Interviewer: This site asks a binder to cover aromatic rings while also accommodating the acidic and basic side chains among them. The target is an HTH araC/xylS-type domain-containing protein from Bacillales, and the binder is an antibody Fv.

The target sequence is: MESGAFAAFEQIKSKLENAYMDHHRIEKMAEEYGISASYLRKLFLKYTGMGPKEYHMHIQNQQACRYLTFTDYPVREIAKLCGFYEEYHFSKMFKQLNGVSPTAYRSSQRTGE

The starting design is: VH: QVQLQESGPGLVKPSETLSLTCTVSGFSVSRAPWHWVRQAPGKGLEWLGVIAASGITEYNTPFTSRLTISVDTSKNQFSLKLSSVTAADTAVYYCARFDSATGAHWGQGTLVTVSS VL: EIVLTQSPDFQSVTPKEKVTITCRASQSVGKYLHWYQQKPDQSPKLLIKHATELMSGIPSRFSGSGSGTDFTLTINSLEAEDAATYYCQQSNTPPRTFGQGTKLEIK

The two are predicted to dock like this:
Amino acid sequence: MESGAFAAFEQIKSKLENAYMDHHRIEKMAEEYGISASYLRKLFLKYTGMGPKEYHMHIQNQQACRYLTFTDYPVREIAKLCGFYEEYHFSKMFKQLNGVSPTAYRSSQRTGE
Amino acid sequence: QVQLQESGPGLVKPSETLSLTCTVSGFSVSRAPWHWVRQAPGKGLEWLGVIAASGITEYNTPFTSRLTISVDTSKNQFSLKLSSVTAADTAVYYCARFDSATGAHWGQGTLVTVSS
Amino acid sequence: EIVLTQSPDFQSVTPKEKVTITCRASQSVGKYLHWYQQKPDQSPKLLIKHATELMSGIPSRFSGSGSGTDFTLTINSLEAEDAATYYCQQSNTPPRTFGQGTKLEIK
């Protein structure tokens, strides 16, 4: 069924969005929903402009920005909330995607004194 | 010690805009995000939204089309506007700060009644 | 958005008895679940943060337990002044959300 592949894509995308803190084995998820990993990647590129692993990291980054802006949680705790074991791996990813450290990002949302 | 105090009209006519201000004392509004929460008479607490001093906001989904939260760092205040109100918007409105270290800080609350 | 469902909605309780209130989250909130007490005409008061951390000045008869999706507030020996409405709140995933509340009465 041609429409079944799009439904599988939507369910996988929703899982990455709602369970962004979990480790996801994209290949296993594709298999569970009855589509190939390569076809899943094609659908992610078409509808999101990025592959499924990149999409997951994009969502993790969006959530990290929300925590940094709207909470006082230490960066170490935000890393865990976003699914990273170690703070410095989180901070490296964050800086690559946002151009600034998590601490600098937070300060920009707090017109600091 | 942080203190928050809500102010604004206690009566608003249907279809008009509800407008409240929270004055923050003992702490700079620039240093934390700030929240609005409401409670209809006899009902539970309902989170409305949050603002960072940069002006970035997040609103509870039912309110995204009607709610505006703003901050005035020069007055050490933040504000709420809720447009197109009905009787369902009658509630006690609280401003709040939620702090992972020291807990929660609430204003005393102000009742706003929507009535003709 | 994470939905918090409390149980029961209402409970009438005899003093000195043990009271248990539950909060179930629609998805895991880790330890980022908090309990508030609200008496009539008052602002909510934080009792317990991070599921189990009793706030300063709160009587030791209050305790919290749980993690993930299932949480419990316990009052081991109810006092008359504990008649109030109790709310859980999660701060794990923005936006913050509250449970619907549990009203405790003495009788």

How should I read the comparisons?

Designer: Structures and binding changes alike are computed, with nothing measured in a lab. Each step is compared with the working design, the best so far. Antibody residues are marked heavy or light and numbered sequentially along each chain.

Interviewer: What is the expected affinity change for heavy S100R with light S91F/P94Q?

Designer: A large decrease. At the start, heavy S100 rests against target Y73, light S91 hydrogen-bonds to that tyrosine, and light P94 lies on target R66 and Y67. The variant has no reliable placement. All three replacements are larger, so crowding is plausible.

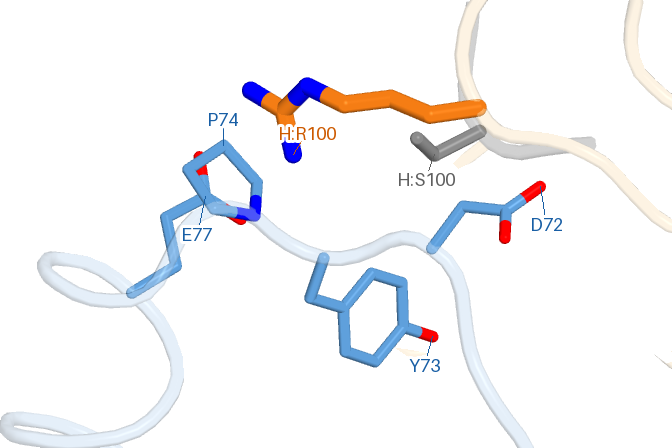
Heavy S100R is laid onto the earlier pose near target D72, Y73 and E77, with the old side chain gray, the new one orange and target residues blue. Only one of the repeated predictions is pictured each time, with dashes for its possible hydrogen bonds; some don't hold up in repeat predictions, and the text doesn't count them.

Interviewer: Tell me plainly whether heavy A32G with light P94V helps or harms binding.

Designer: It helps, in the prediction, and both mutations enter the working design. Light V94 gives up proline's backbone hydrogen bond to target R66 but touches F70 as well as R66 and Y67, a reasonable setting for a branched hydrocarbon. Heavy G32 loses alanine's faint contact with target R110. Elsewhere, heavy A52 settles against target T69 and F70, and heavy S100 leaves target Y73. Neither mutation can take the credit alone.

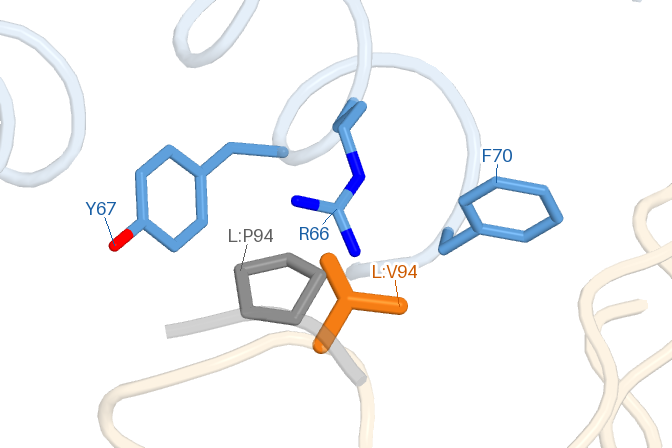
Light P94V is shown with target R66, Y67 and F70.

Interviewer: Is heavy A53N/E58Y with light Y32V likely to make the binder stickier?

Designer: No, likely much less sticky, and its position on the target becomes uncertain. Heavy A53 makes a backbone hydrogen bond to target T111, heavy E58 forms a salt bridge with target R66, and light Y32 covers target Y73 and L81 while hydrogen-bonding to E77. Tyrosine lacks glutamate's charge, and valine has neither ring nor hydroxyl, so either loss could matter.

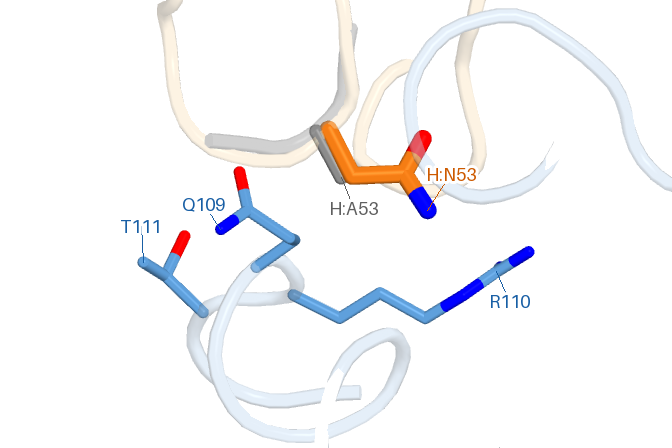
Heavy A53N is shown with target Q109, R110 and T111.

Interviewer: How is affinity expected to change for heavy A53R with light Y32R?

Designer: It is expected to fall steeply, with no dependable bound structure. Arginine at light 32 might pair with target E77, but it removes the ring lying on Y73 and L81. At heavy 53, it could bring unwelcome positive charge near target R110.

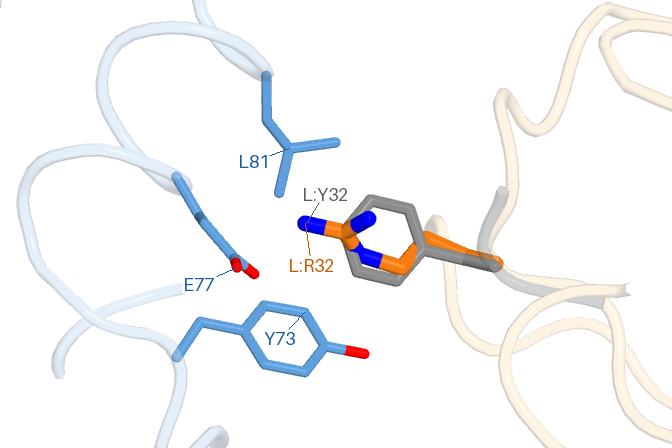
Light Y32R is laid onto the earlier pose beside target Y73, E77 and L81.

Interviewer: Does heavy A53H/S54L/E58V help or harm binding?

Designer: It harms predicted binding badly. Heavy A53 and S54 hold target T111 and Q109 through backbone hydrogen bonds, a close approach that larger side chains may obstruct. Valine also cannot keep heavy E58's salt bridge to target R66. Without a trustworthy pose, these remain inferences.

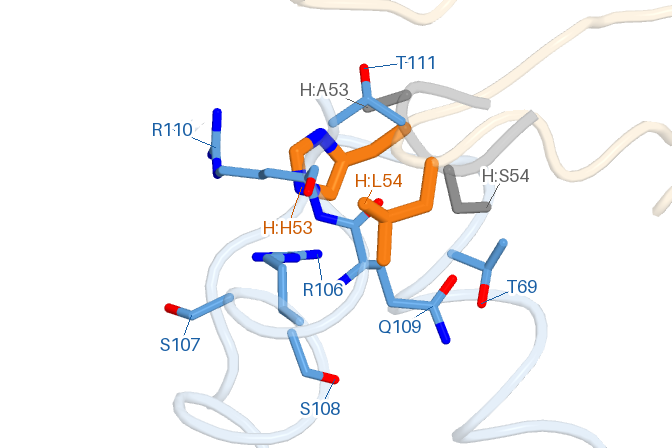
Heavy A53H/S54L is overlaid on the earlier pose near target Q109, R110 and T111.

Interviewer: Is heavy S100T likely to make it stickier?

Designer: No, likely far less sticky. In the working design, heavy S100 hydrogen-bonds to target D72 through both backbone and side chain. Threonine keeps the hydroxyl, yet the variant finds no convincing placement. Its extra methyl may disturb the geometry those bonds need.

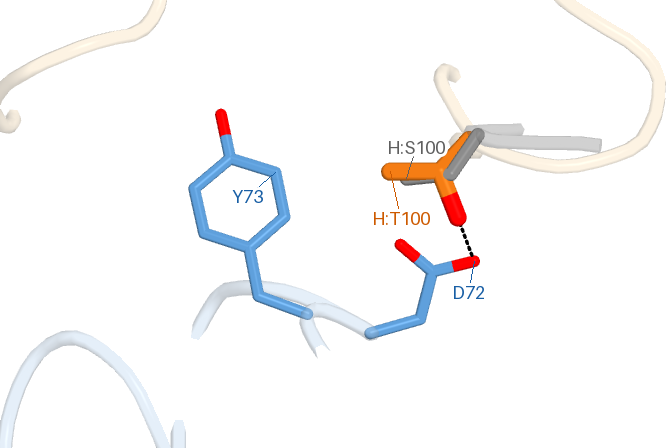
Heavy S100T is shown with target D72 and Y73.

Interviewer: What affinity change is expected for heavy P33M/T57V with light S91F?

Designer: A large decrease. Heavy P33 sits against target F70, which heavy T57 only grazes. Phenylalanine at light 91 removes a hydroxyl that bonds to target Y73 and adds considerable bulk. That may contribute, but the new contacts cannot be read reliably.

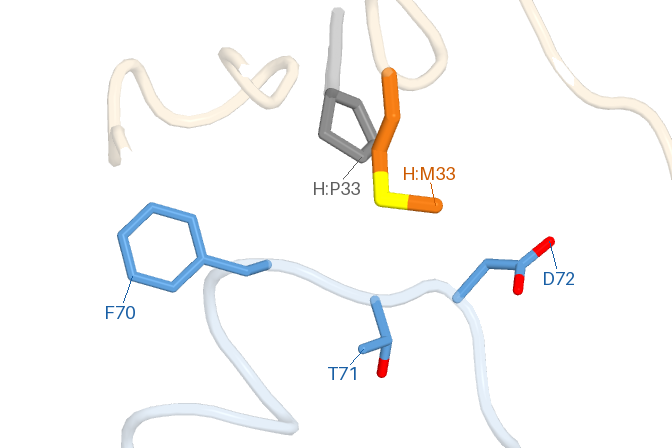
Heavy P33M is laid onto the earlier pose near target F70, T71 and D72.

Interviewer: Plainly, does heavy V29I help or harm?

Designer: It harms modelled binding. Neither side chain makes steady contact with the target, so the effect is probably indirect, perhaps through loop packing. Heavy S54 gains a hydrogen bond to the backbone of target Q109, while heavy A52 comes away from target T69 and F70.

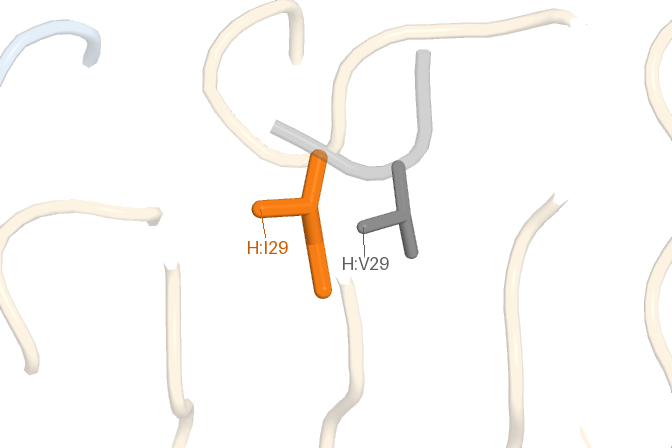
Heavy V29I is shown with no target residue close enough to draw.

Interviewer: Is heavy A52S/I56S with light P95T likely to be stickier?

Designer: Yes, likely stickier, and all three join the working design. Heavy 52 still meets target T69 and F70, heavy 56 still meets target F70, and light 95 still just brushes target R66. The side chains are more polar, but the unchanged contacts do not explain the gain.

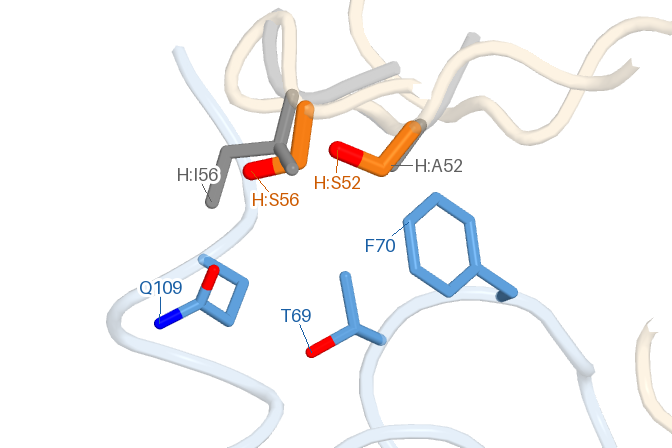
Heavy A52S/I56S is shown with target T69, F70 and Q109.

Interviewer: What is the expected affinity change for heavy S52L/D99N with light N92M?

Designer: A large drop, leaving the complex poorly defined. Neutralizing heavy D99 should ease repulsion from target D72, but any benefit is hidden here. Leucine at heavy 52 may crowd target T69 and F70, and changing light N92 may disturb its backbone hydrogen bond to target Y67.

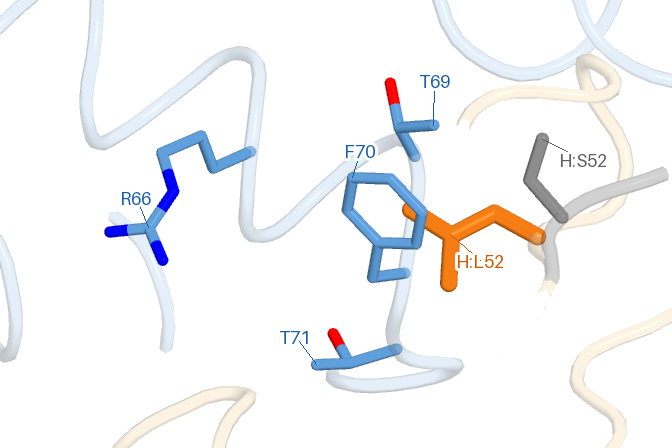
Heavy S52L is overlaid on the earlier pose beside target R66, T69, F70 and T71.

Interviewer: Tell me whether heavy S52L/T57I with light N92Y helps or harms.

Designer: It harms predicted binding severely, again without a credible pose. Leucine once more replaces the small serine beside target T69 and F70, strengthening the suspicion of crowding. However, both steps also alter light N92, the partner of target Y67, and this one changes heavy T57 at the edge of target F70.

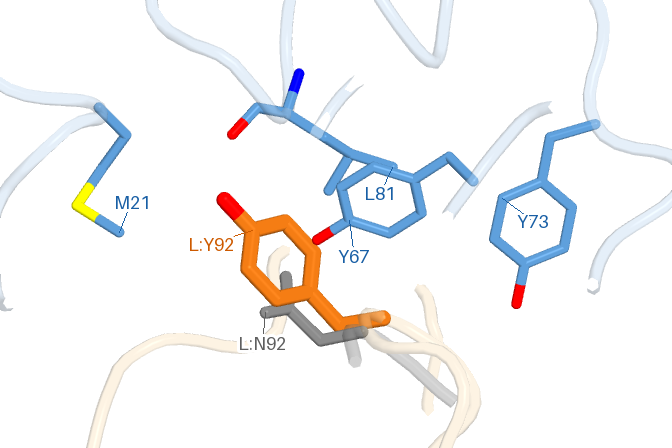
Light N92Y is laid onto the earlier pose near target M21, Y67, Y73 and L81.

Interviewer: Would heavy R31S with light V94P/T95P make the binder stickier?

Designer: No, likely much less sticky. Light P94 regains its backbone hydrogen bond to target R66 but lacks valine's contact with F70. Heavy 31 stops grazing target R110, and light K31 loses its salt bridge to target E77. This fits a preference for valine at light 94, without isolating it.

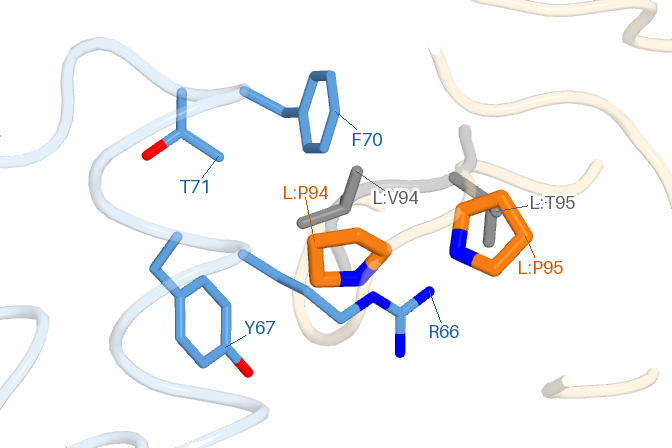
Light V94P/T95P is shown with target R66, Y67, F70 and T71.

Interviewer: What happens to expected affinity with heavy S52Y/E58T and light V94K?

Designer: It decreases sharply, and no clear binding arrangement emerges. All three original residues touch target F70. Tyrosine adds bulk there, while threonine removes the acid paired with target R66 and lysine brings a positive charge near it. Both shape and charge may be at fault.

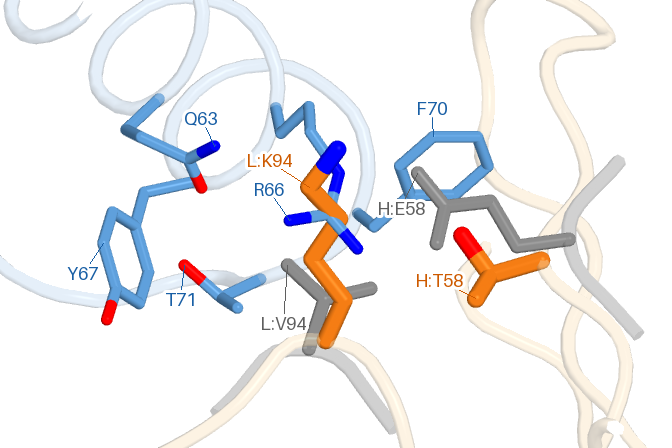
Light V94K and heavy E58T are overlaid on the earlier pose near target R66, Y67 and F70.

Interviewer: Does heavy A53G help or harm binding?

Designer: It helps, as computed, and the working design takes it. Alanine lies against target R110, whereas glycine only skims Q109 and T111. Heavy S54 trades a hydrogen bond to target Q109 for one to that residue's backbone. Glycine's small size or flexibility may let the loop sit more comfortably. The gain comes despite heavy S52 leaving target T69 and F70, and heavy R31 approaching the like charge of target R110.

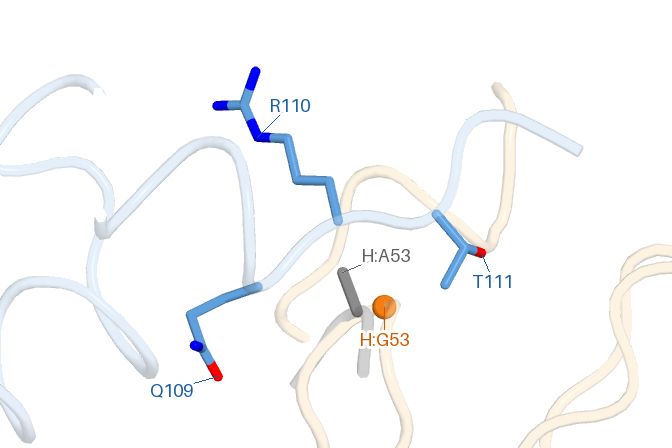
Heavy A53G is shown with target Q109, R110 and T111.

Interviewer: Is heavy P33Y/G53T likely to make it stickier?

Designer: No, likely less sticky. Heavy Y33 keeps proline's contact with target F70, extends to T71 and D72, and hydrogen-bonds to the T71 backbone. But heavy T53 only brushes target Q109, R110 and G112, and heavy S30 loses its packing and hydrogen bond with target T111. The added contacts may come at the cost of that attachment.

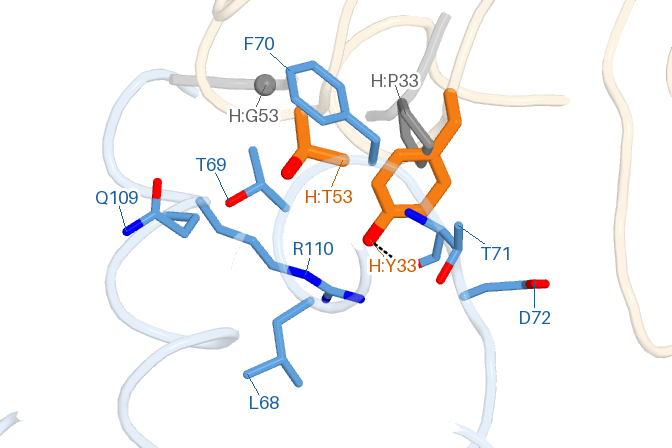
Heavy P33Y/G53T is shown with target F70, T71, D72, Q109 and R110.

Interviewer: What is the expected affinity change for heavy S56M?

Designer: A large decrease. Serine touches target F70, and methionine touches both F70 and T69, so the contacts offer no explanation. A long, flexible side chain may simply be costly to fit here.

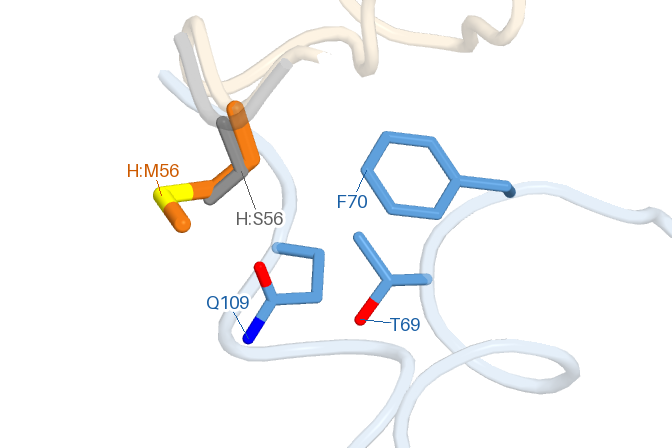
Heavy S56M is shown with target T69, F70 and Q109.

Interviewer: Tell me plainly whether heavy R31K/F98L with light Y32G helps or harms.

Designer: It harms predicted binding greatly. Light G32 loses all of tyrosine's contacts with target Y73, E77 and L81. Around target D72, heavy 98 loses a faint touch and heavy S100 its hydrogen bonds, though heavy R97 gains a salt bridge and heavy D99's repulsion disappears. Heavy K31 replaces arginine's charge conflict with a backbone hydrogen bond to target R110. The losses apparently outweigh those gains.

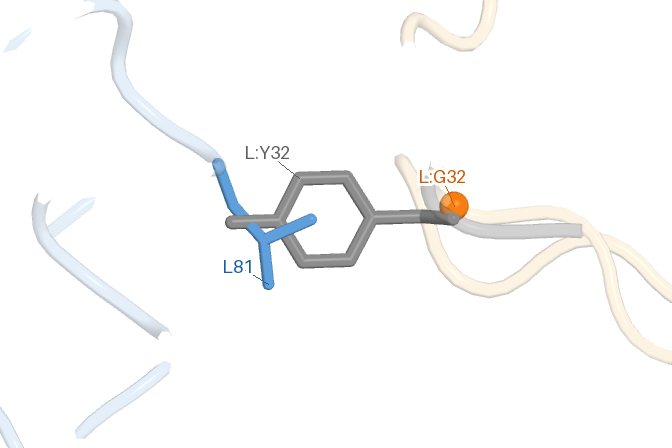
Light Y32G is shown near target L81, with the old binder laid onto the new pose.

Interviewer: Which design comes out best overall?

Designer: The one carrying heavy A32G/A52S/A53G/I56S and light P94V/P95T. It is predicted to bind far better than the start, with a confidently modelled interface.

Its sequence is: VH: QVQLQESGPGLVKPSETLSLTCTVSGFSVSRGPWHWVRQAPGKGLEWLGVISGSGSTEYNTPFTSRLTISVDTSKNQFSLKLSSVTAADTAVYYCARFDSATGAHWGQGTLVTVSS VL: EIVLTQSPDFQSVTPKEKVTITCRASQSVGKYLHWYQQKPDQSPKLLIKHATELMSGIPSRFSGSGSGTDFTLTINSLEAEDAATYYCQQSNTVTRTFGQGTKLEIK

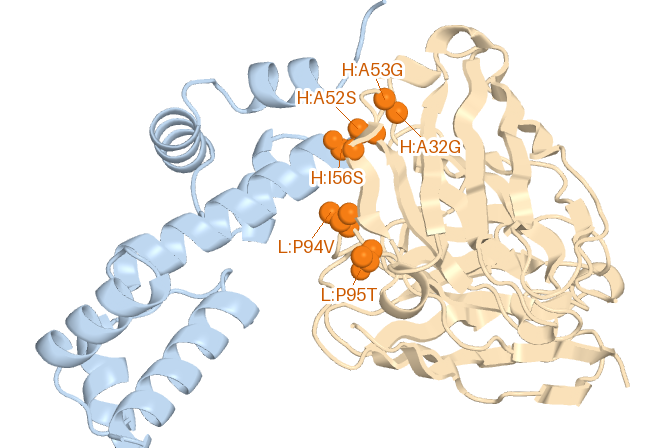
The whole final complex shows the target in pale blue and the binder in pale orange, with side chains that differ from the start as orange spheres.

Interviewer: What does this target want from a binder?

Designer: The predictions favor compact side chains around target F70: heavy P33, V50 and S56, and light V94. They favor keeping opposite charges paired, heavy E58 with target R66 and light K31 with target E77. Light Y32 supplies a ring against target Y73 and L81, and light N92 a backbone hydrogen bond to target Y67. Serines carry much of the remaining hydrogen bonding: light S91 to target Y73, and heavy S30, S54 and S100 to target T111, Q109 and D72, respectively.

Single mutations give the clearest guidance: prefer glycine to alanine at heavy 53, and avoid threonine at heavy 100, methionine at heavy 56 and isoleucine at heavy 29. More tentatively, the combined mutations argue against bulk at heavy 52 or light 91, and against giving up heavy E58 or light Y32. Overall, the predictions favor small residues around the aromatic and charged contacts, and a larger side chain that touches more of the target can still lower expected affinity.